How can a small protein grip a surface that mixes exposed hydrophobic side chains with polar and charged groups? This site, on the T9SS type A sorting domain-containing protein from Salegentibacter sp. BLCTC, spreads both across strands and loops. A binder has to cover the first without leaving the second short of partners.

Target sequence: KSSLNVSLAPNPVNSGGTMELLTDFPEEELETMHLSIHNLNGGLIQQMKSNSKSTNITLPYNLEIGVYILKIETKSIYKSLKFIVK

Starting minibinder, 94 residues: MMSAWQKLAEVLRVAGNDSLSDEEALERLAEVFEKAGLKKRAEEAREALKTPEGRRKFREKWEKIKGRIIDDLAEHAQEYNDALADRIVAKYVQ

Structure prediction before any mutation:
């Protein structure tokens, strides 16, 4: 009940594909929501801001197949999710 | 020192890279297996490198295994944890 939920779909996702991030974060947290995608070595792939419970994230076309991390940061929330590029 | 997730990521990256020649792909797979501590797998790759037919067959095998790994990960897409990665490495990679 008190936990904040996120989901990311589709997973796996194709290179150049679009994922939808869904959150149940309160509006005051969404105002400052920052999203970033990293490879497992910490290298930044892309970043963006969003203020919505539903965010479309489109990946670069030439992204290598592998495991990646979506980091979700707000004023007081930090979450990370792994996803697969196929 | 590679985690299970790192092992999976490297296998997927190399086996899924269609732009590599068969020789390049096997050389990189052998390197991944060595880093992962999988000496028998690395030796299999090196043995396969000896002939063009061996290279092609080994690459086809690992492209197929890549597909199976992706399918298994898709079945568990809601939560990726270390236990899942350990099981998938044990099932397909070790």
């Amino acid at each position: 009940k008190s936990s904040l939920n996120v989901s990311l779909a589709p997973n796996p996702v194709n290179s150049g594909g679009t994922m939808e991030l869904l959150t149940d974060f309160p509006e005051e947290e969404l105002e400052t929501m920052h999203l970033s995608i990293h490879n497992l070595n910490g290298g930044l792939i892309q970043q963006m801001k969003s203020n919505s419970k539903s965010t479309n994230i489109t990946l670069p076309y030439n992204l290598e197949i592998g495991v990646y991390i979506l980091k979700i940061e707000t004023k007081s929330i930090y979450k990370s999710l792994k996803f697969i590029v196929k | 020192m590679m985690s299970a997730w790192q092992k999976l990521a490297e296998v997927l990256r190399v086996a899924g890279n269609d732009s590599l020649s068969d020789e390049e792909a096997l050389e990189r797979l052998a390197e991944v297996f060595e880093k992962a501590g999988l000496k028998k797998r690395a030796e299999e790759a090196r043995e396969a490198l000896k002939t063009p037919e061996g290279r092609r067959k080994f690459r086809e095998k690992w492209e197929k295994i890549k597909g199976r790994i992706i399918d298994d990960l898709a079945e568990h897409a809601q939560e990726y944890n270390d236990a899942l990665a350990d099981r998938i490495v044990a099932k397909y990679v070790q």

All structures and binding effects here are computed predictions, not laboratory measurements. Each mutant is made from the template, the best design so far. Residues belong to the binder unless marked as the target's.

## Mutant 1

Does p.Leu73His + p.Tyr80Phe make this a weaker binder?

Result: Yes, it is predicted to be much weaker. In the template, both loop residues rest against target Ile84, and Tyr80 hydrogen-bonds to target Asn11. Histidine adds polarity and phenylalanine removes a hydroxyl, so either could explain why the mutant has no reliable placement.

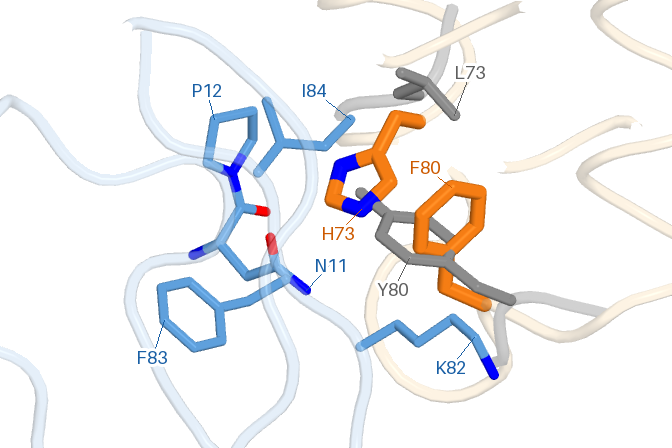
Edits p.Leu73His + p.Tyr80Phe near target Asn11, Pro12 and Ile84, with old side chains gray, new ones orange and target residues blue. These views use one predicted model apiece and draw its polar contacts as dashes; the text goes by what most predictions agree on, which may be fewer bonds.

## Mutant 2

Could p.Leu12Phe + p.Ala77Asp weaken the interaction?

Result: Yes, it is expected to weaken it greatly. Leu12, in helix 1, grazes target Ile65 and Gly66, while loop residue Ala77 lies against target Asn11. Added bulk or charge may be what leaves the binding mode uncertain.

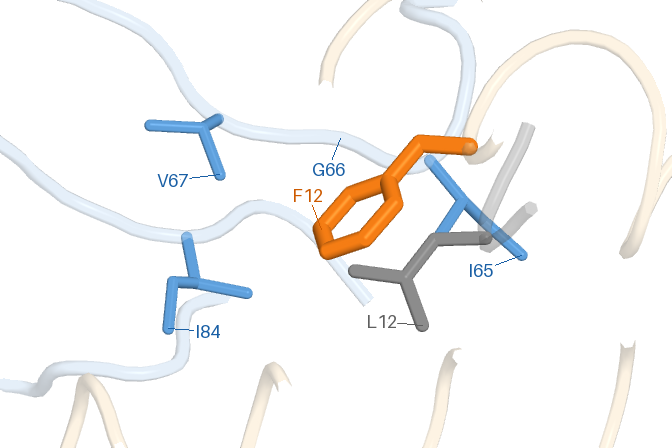
Edit p.Leu12Phe beside target Ile65, Gly66, Val67 and Ile84.

## Mutant 3

Is p.Gly16Ser + p.Ala77Phe + p.Tyr80Asp worse at binding than the template?

Result: Yes, far worse in the prediction. Loop residue Gly16 only brushes target Ile65, but Tyr80 covers target Asn11, Lys82 and Ile84. No convincing complex emerges, perhaps because aspartate cannot replace that ring or phenylalanine crowds position 77.

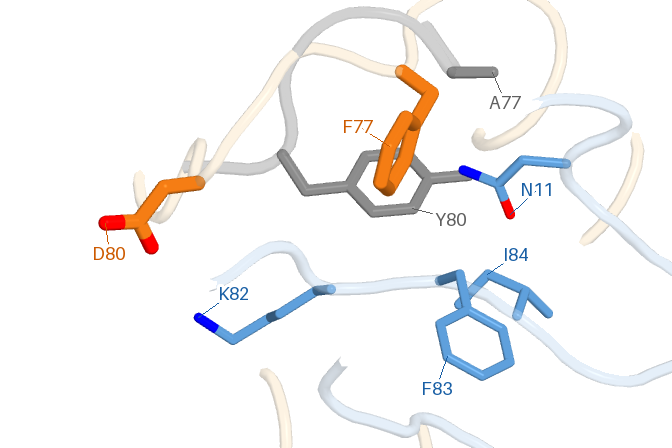
Edits p.Ala77Phe + p.Tyr80Asp, overlaid on the template's pose, near target Asn11, Lys82 and Ile84.

## Mutant 4

Following p.Leu12Lys + p.Leu73Ile, how does the binder compare with the template?

Result: Its modelled binding is much worse, with no settled orientation. Lysine brings charge near target Ile65 and Gly66, and isoleucine moves the branch point of a side chain meeting target Ile84. Either might spoil the fit.

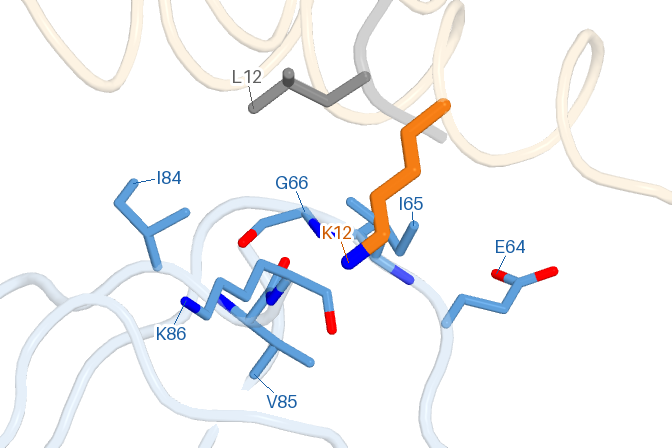
Edit p.Leu12Lys, overlaid on the template's pose, near target Glu64, Ile65, Gly66 and Ile84.

## Mutant 5

What does p.Leu12Phe + p.Lys66Arg + p.Tyr80Phe do to the strength of the complex?

Result: It is predicted to weaken it sharply, leaving no dependable arrangement. Leu12 and helix 4 residue Lys66 both skim target Ile65, and both grow larger. Position 80 loses the hydroxyl available to target Asn11. These effects cannot be separated.

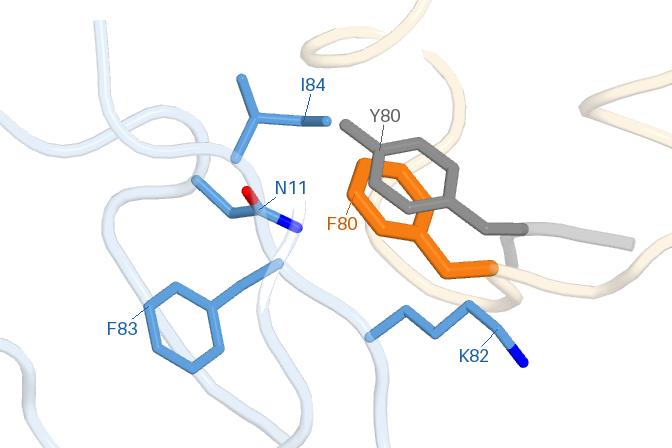
Edit p.Tyr80Phe beside target Asn11, Lys82 and Ile84.

## Mutant 6

Does p.Glu79Asn make this a weaker binder?

Result: Not weaker; predicted to be much stronger, in fact. Neither side chain at this loop position steadily touches the target, so direct contacts do not explain the gain. Removing a negative charge may alter the loop's shape or electrostatics. This mutant becomes the template.

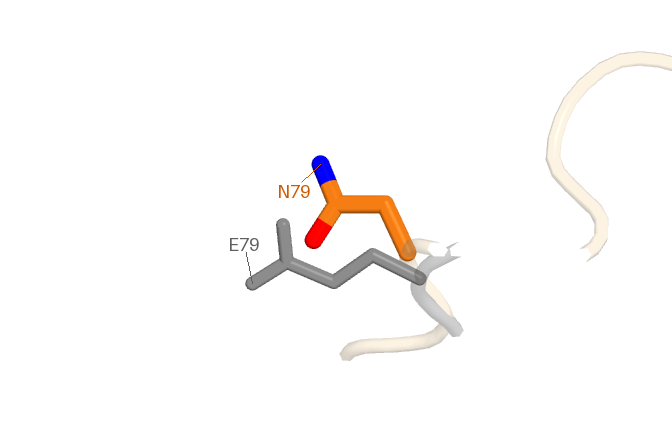
Edit p.Glu79Asn, with no target residue close enough to draw.

## Mutant 7

Could p.Gln6Leu + p.Leu12Arg + p.Arg13Leu weaken the interaction?

Result: Yes, a large loss is predicted. Along helix 1, Gln6 brushes target Leu40 and Asn41, Leu12 meets target Gly66, and Arg13 meets target Glu64. Moving the positive charge away from that acidic partner may help explain the uncertain docking.

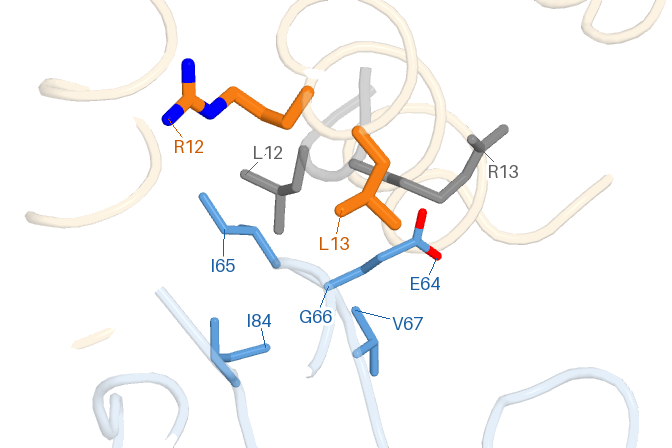
Edits p.Leu12Arg + p.Arg13Leu, overlaid on the template's pose, near target Glu64, Ile65 and Gly66.

## Mutant 8

Is p.Gly16Leu + p.Ala77Tyr + p.Gln78Tyr worse at binding than the template?

Result: Yes, its computed binding is far worse, without a trustworthy pose. The template's Ala77 makes a backbone hydrogen bond to target Asn11, Gln78 grazes target Ser7 and Leu8, and Gly16 grazes target Ile65. Three larger side chains may obstruct this approach.

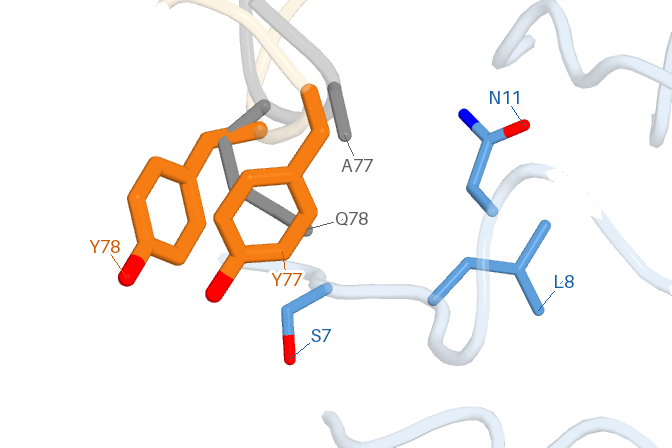
Edits p.Ala77Tyr + p.Gln78Tyr beside target Ser7, Leu8 and Asn11.

## Mutant 9

Following p.Ala74Ile, how does the binder compare with the template?

Result: It is expected to bind much worse. Loop residue Ala74 sits against target Pro12, and this edit alone leaves the binder without a clear seat. The spot probably lacks room for a bulky, branched side chain.

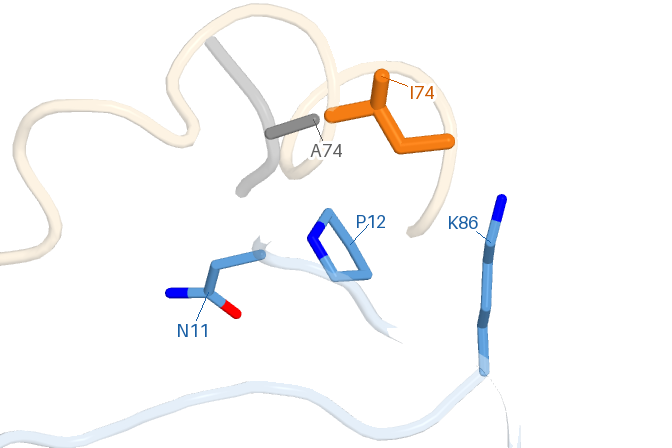
Edit p.Ala74Ile beside target Asn11, Pro12 and Lys86.

## Mutant 10

What does p.Gln78Val do to the strength of the complex?

Result: It greatly weakens the modelled complex, whose geometry becomes uncertain. Gln78's light contact with target Ser7 and Leu8 hardly explains so large an effect. Glutamine's reach or hydrogen-bonding amide may matter, and valine has neither.

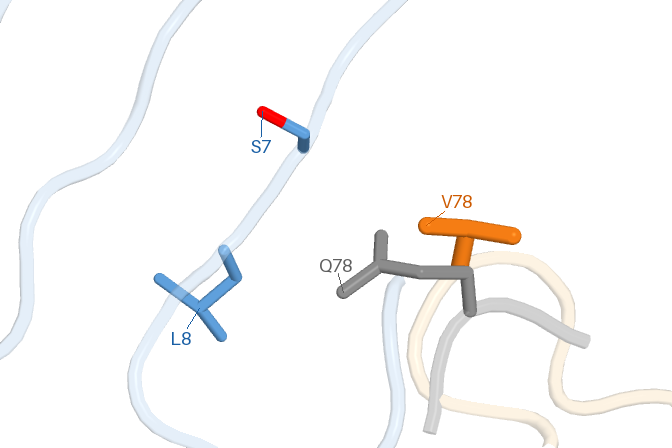
Edit p.Gln78Val beside target Ser7 and Leu8.

## Mutant 11

Does p.Trp5Leu + p.Gly16Phe + p.Ala77His make this a weaker binder?

Result: Yes, it is predicted to be far weaker and cannot be placed reliably. Trp5, in helix 1, spans target Val67 and Lys82. Leucine offers less surface there, while the new rings may crowd target Ile65 and Asn11.

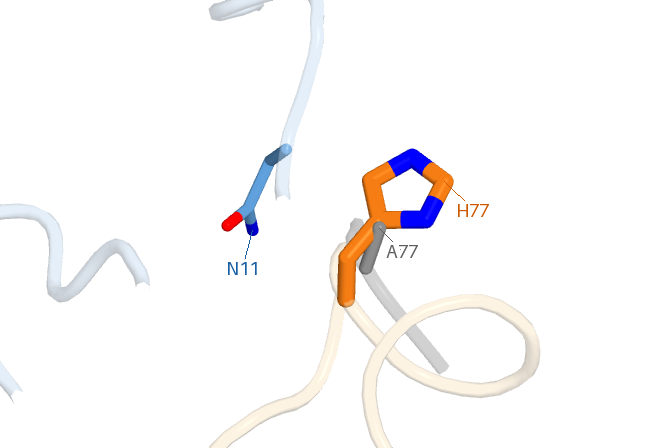
Edit p.Ala77His, overlaid on the template's pose, near target Asn11.

## Mutant 12

Could p.Ala74Gly + p.Asn81Ser weaken the interaction?

Result: Unlikely; it is predicted to strengthen it. Where Ala74 presses on target Pro12, glycine only brushes that residue and target Asn11. Loop position 81 has no steady target contact before or after. The contacts do not explain the gain, though the loop may settle more easily. Both edits enter the template.

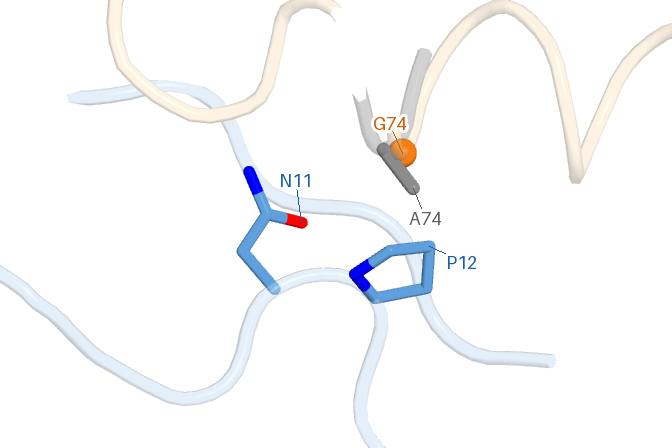
Edit p.Ala74Gly beside target Asn11 and Pro12.

## Mutant 13

Is p.Ala77Gln worse at binding than the template?

Result: Yes, much worse as modelled. Position 77 keeps its backbone hydrogen bond to target Asn11, but both it and Tyr80 stop packing against that residue. New contact between Gln78 and target Leu8 does not compensate. Alanine's small size probably allows a closer fit.

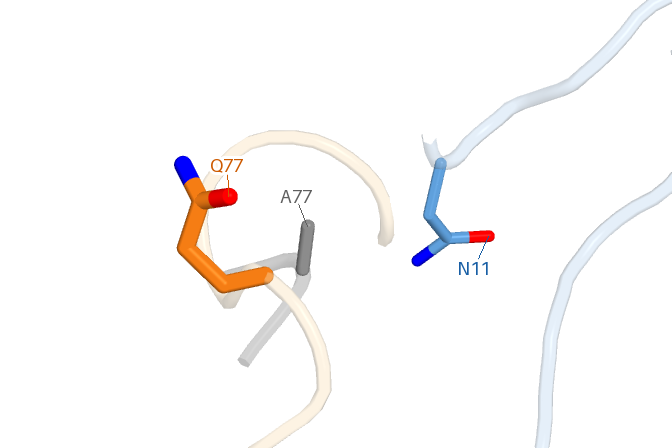
Edit p.Ala77Gln beside target Asn11.

## Mutant 14

Following p.Trp5Thr + p.Leu12Met + p.Tyr80Leu, how does the binder compare with the template?

Result: Its predicted binding is far worse, with no well-defined complex. Besides changing the side chain against target Gly66, the edits remove Trp5's ring from target Val67 and Lys82, and Tyr80's from target Asn11, Lys82 and Ile84. Lost aromatic surface is a plausible cause.

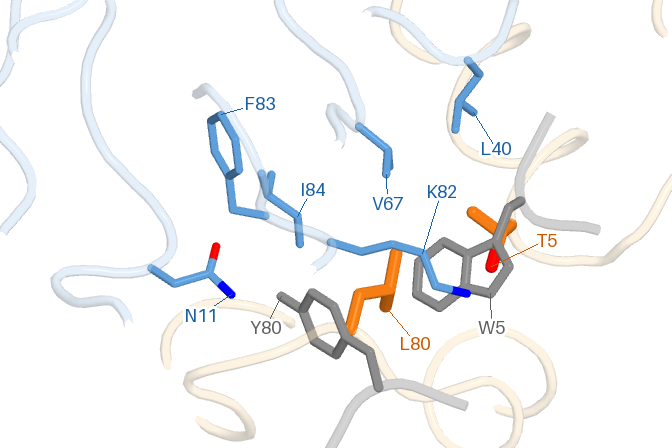
Edits p.Trp5Thr + p.Tyr80Leu near target Asn11, Val67, Lys82 and Ile84.

## Mutant 15

What does p.Ala9Leu + p.Gly74Pro + p.Tyr80Phe do to the strength of the complex?

Result: It strengthens the predicted complex, and the binder shifts. In helix 1, Leu9 keeps alanine's contact with target Val67 and adds target Leu40. Pro74 replaces glycine's light touch with a backbone hydrogen bond to target Asn11. Phe80 gives up target Asn11 and Lys82 but keeps target Ile84.

Elsewhere, Trp5 gains target Leu40, Leu12 moves from target Gly66 to target Ile84, and Arg13 forms a salt bridge with target Glu64. Ile70 leaves target Lys86, and Ala77 loses its hydrogen bond to target Asn11. Broader hydrophobic cover and a stiffer loop may outweigh the losses, although no edit is isolated. All three enter the template.

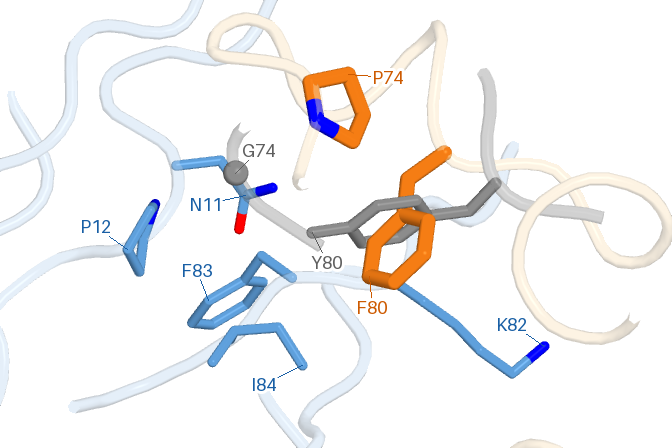
Edits p.Gly74Pro + p.Tyr80Phe near target Asn11, Pro12 and Ile84.

## Mutant 16

Does p.Pro74Gly + p.Gln78Gly make this a weaker binder?

Result: Yes, it is expected to be much weaker, with no credible docking. In the shifted template, Pro74 bonds to target Asn11, while Gln78 lies against target Val6, Ser7 and Leu81 and hydrogen-bonds to target Ser7 and the target Leu8 backbone. Glycine at 74 is tolerated in mutant 12, so losing Gln78, or loosening the loop twice, seems the likelier cause.

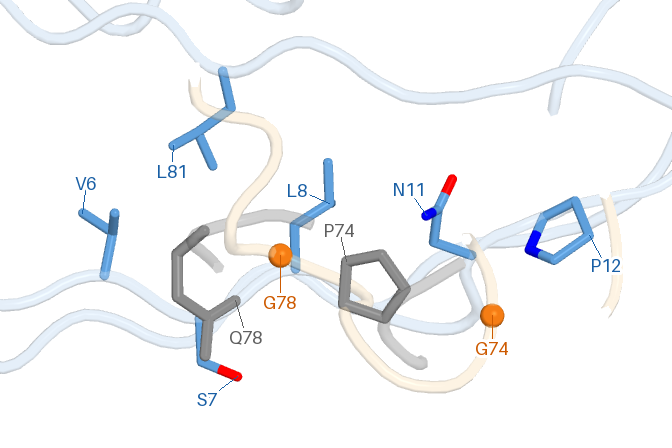
Edits p.Pro74Gly + p.Gln78Gly, overlaid on the template's pose, near target Val6, Ser7, Leu8 and Asn11.

## What does this target want from a binder?

The best design is mutant 15, predicted to bind far better than the start. Relative to that start, it carries p.Ala9Leu + p.Ala74Pro + p.Glu79Asn + p.Tyr80Phe + p.Asn81Ser.

Final sequence: MMSAWQKLLEVLRVAGNDSLSDEEALERLAEVFEKAGLKKRAEEAREALKTPEGRRKFREKWEKIKGRIIDDLPEHAQNFSDALADRIVAKYVQ

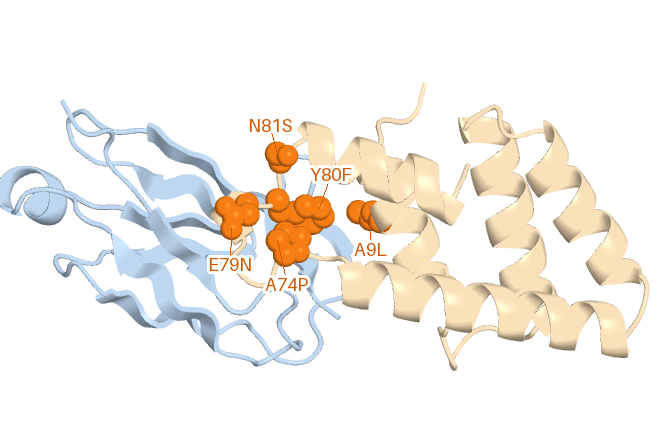
The final complex, with the target pale blue, the binder pale orange and side chains differing from the start as orange spheres.

The predictions favor hydrophobic cover flanked by complementary charges. Trp5 and Leu9 cover target Leu40 and Val67, while Leu12, Leu73 and Phe80 gather on target Ile84. Position 80 seems to suit an aromatic ring, with the hydroxyl dispensable in the final setting. Arg13 and Asp82 form salt bridges with target Glu64 and Lys82, respectively.

They also favor a close-fitting loop rich in hydrogen bonds. The backbones of Pro74 and Glu75 engage target Asn11, Ala77 pairs its backbone with target Leu8, and the long, polar Gln78 reaches target Ser7 and Leu8. Positions 74 and 77 appear to need compact residues, and asparagine is preferred over glutamate at 79 despite making no steady contact.

The clearest things to avoid, each predicted to be costly alone, are isoleucine at 74, glutamine at 77 and valine at 78. Combined edits also argue, less directly, against positive charge at 12 and against removing the rings at 5 and 80.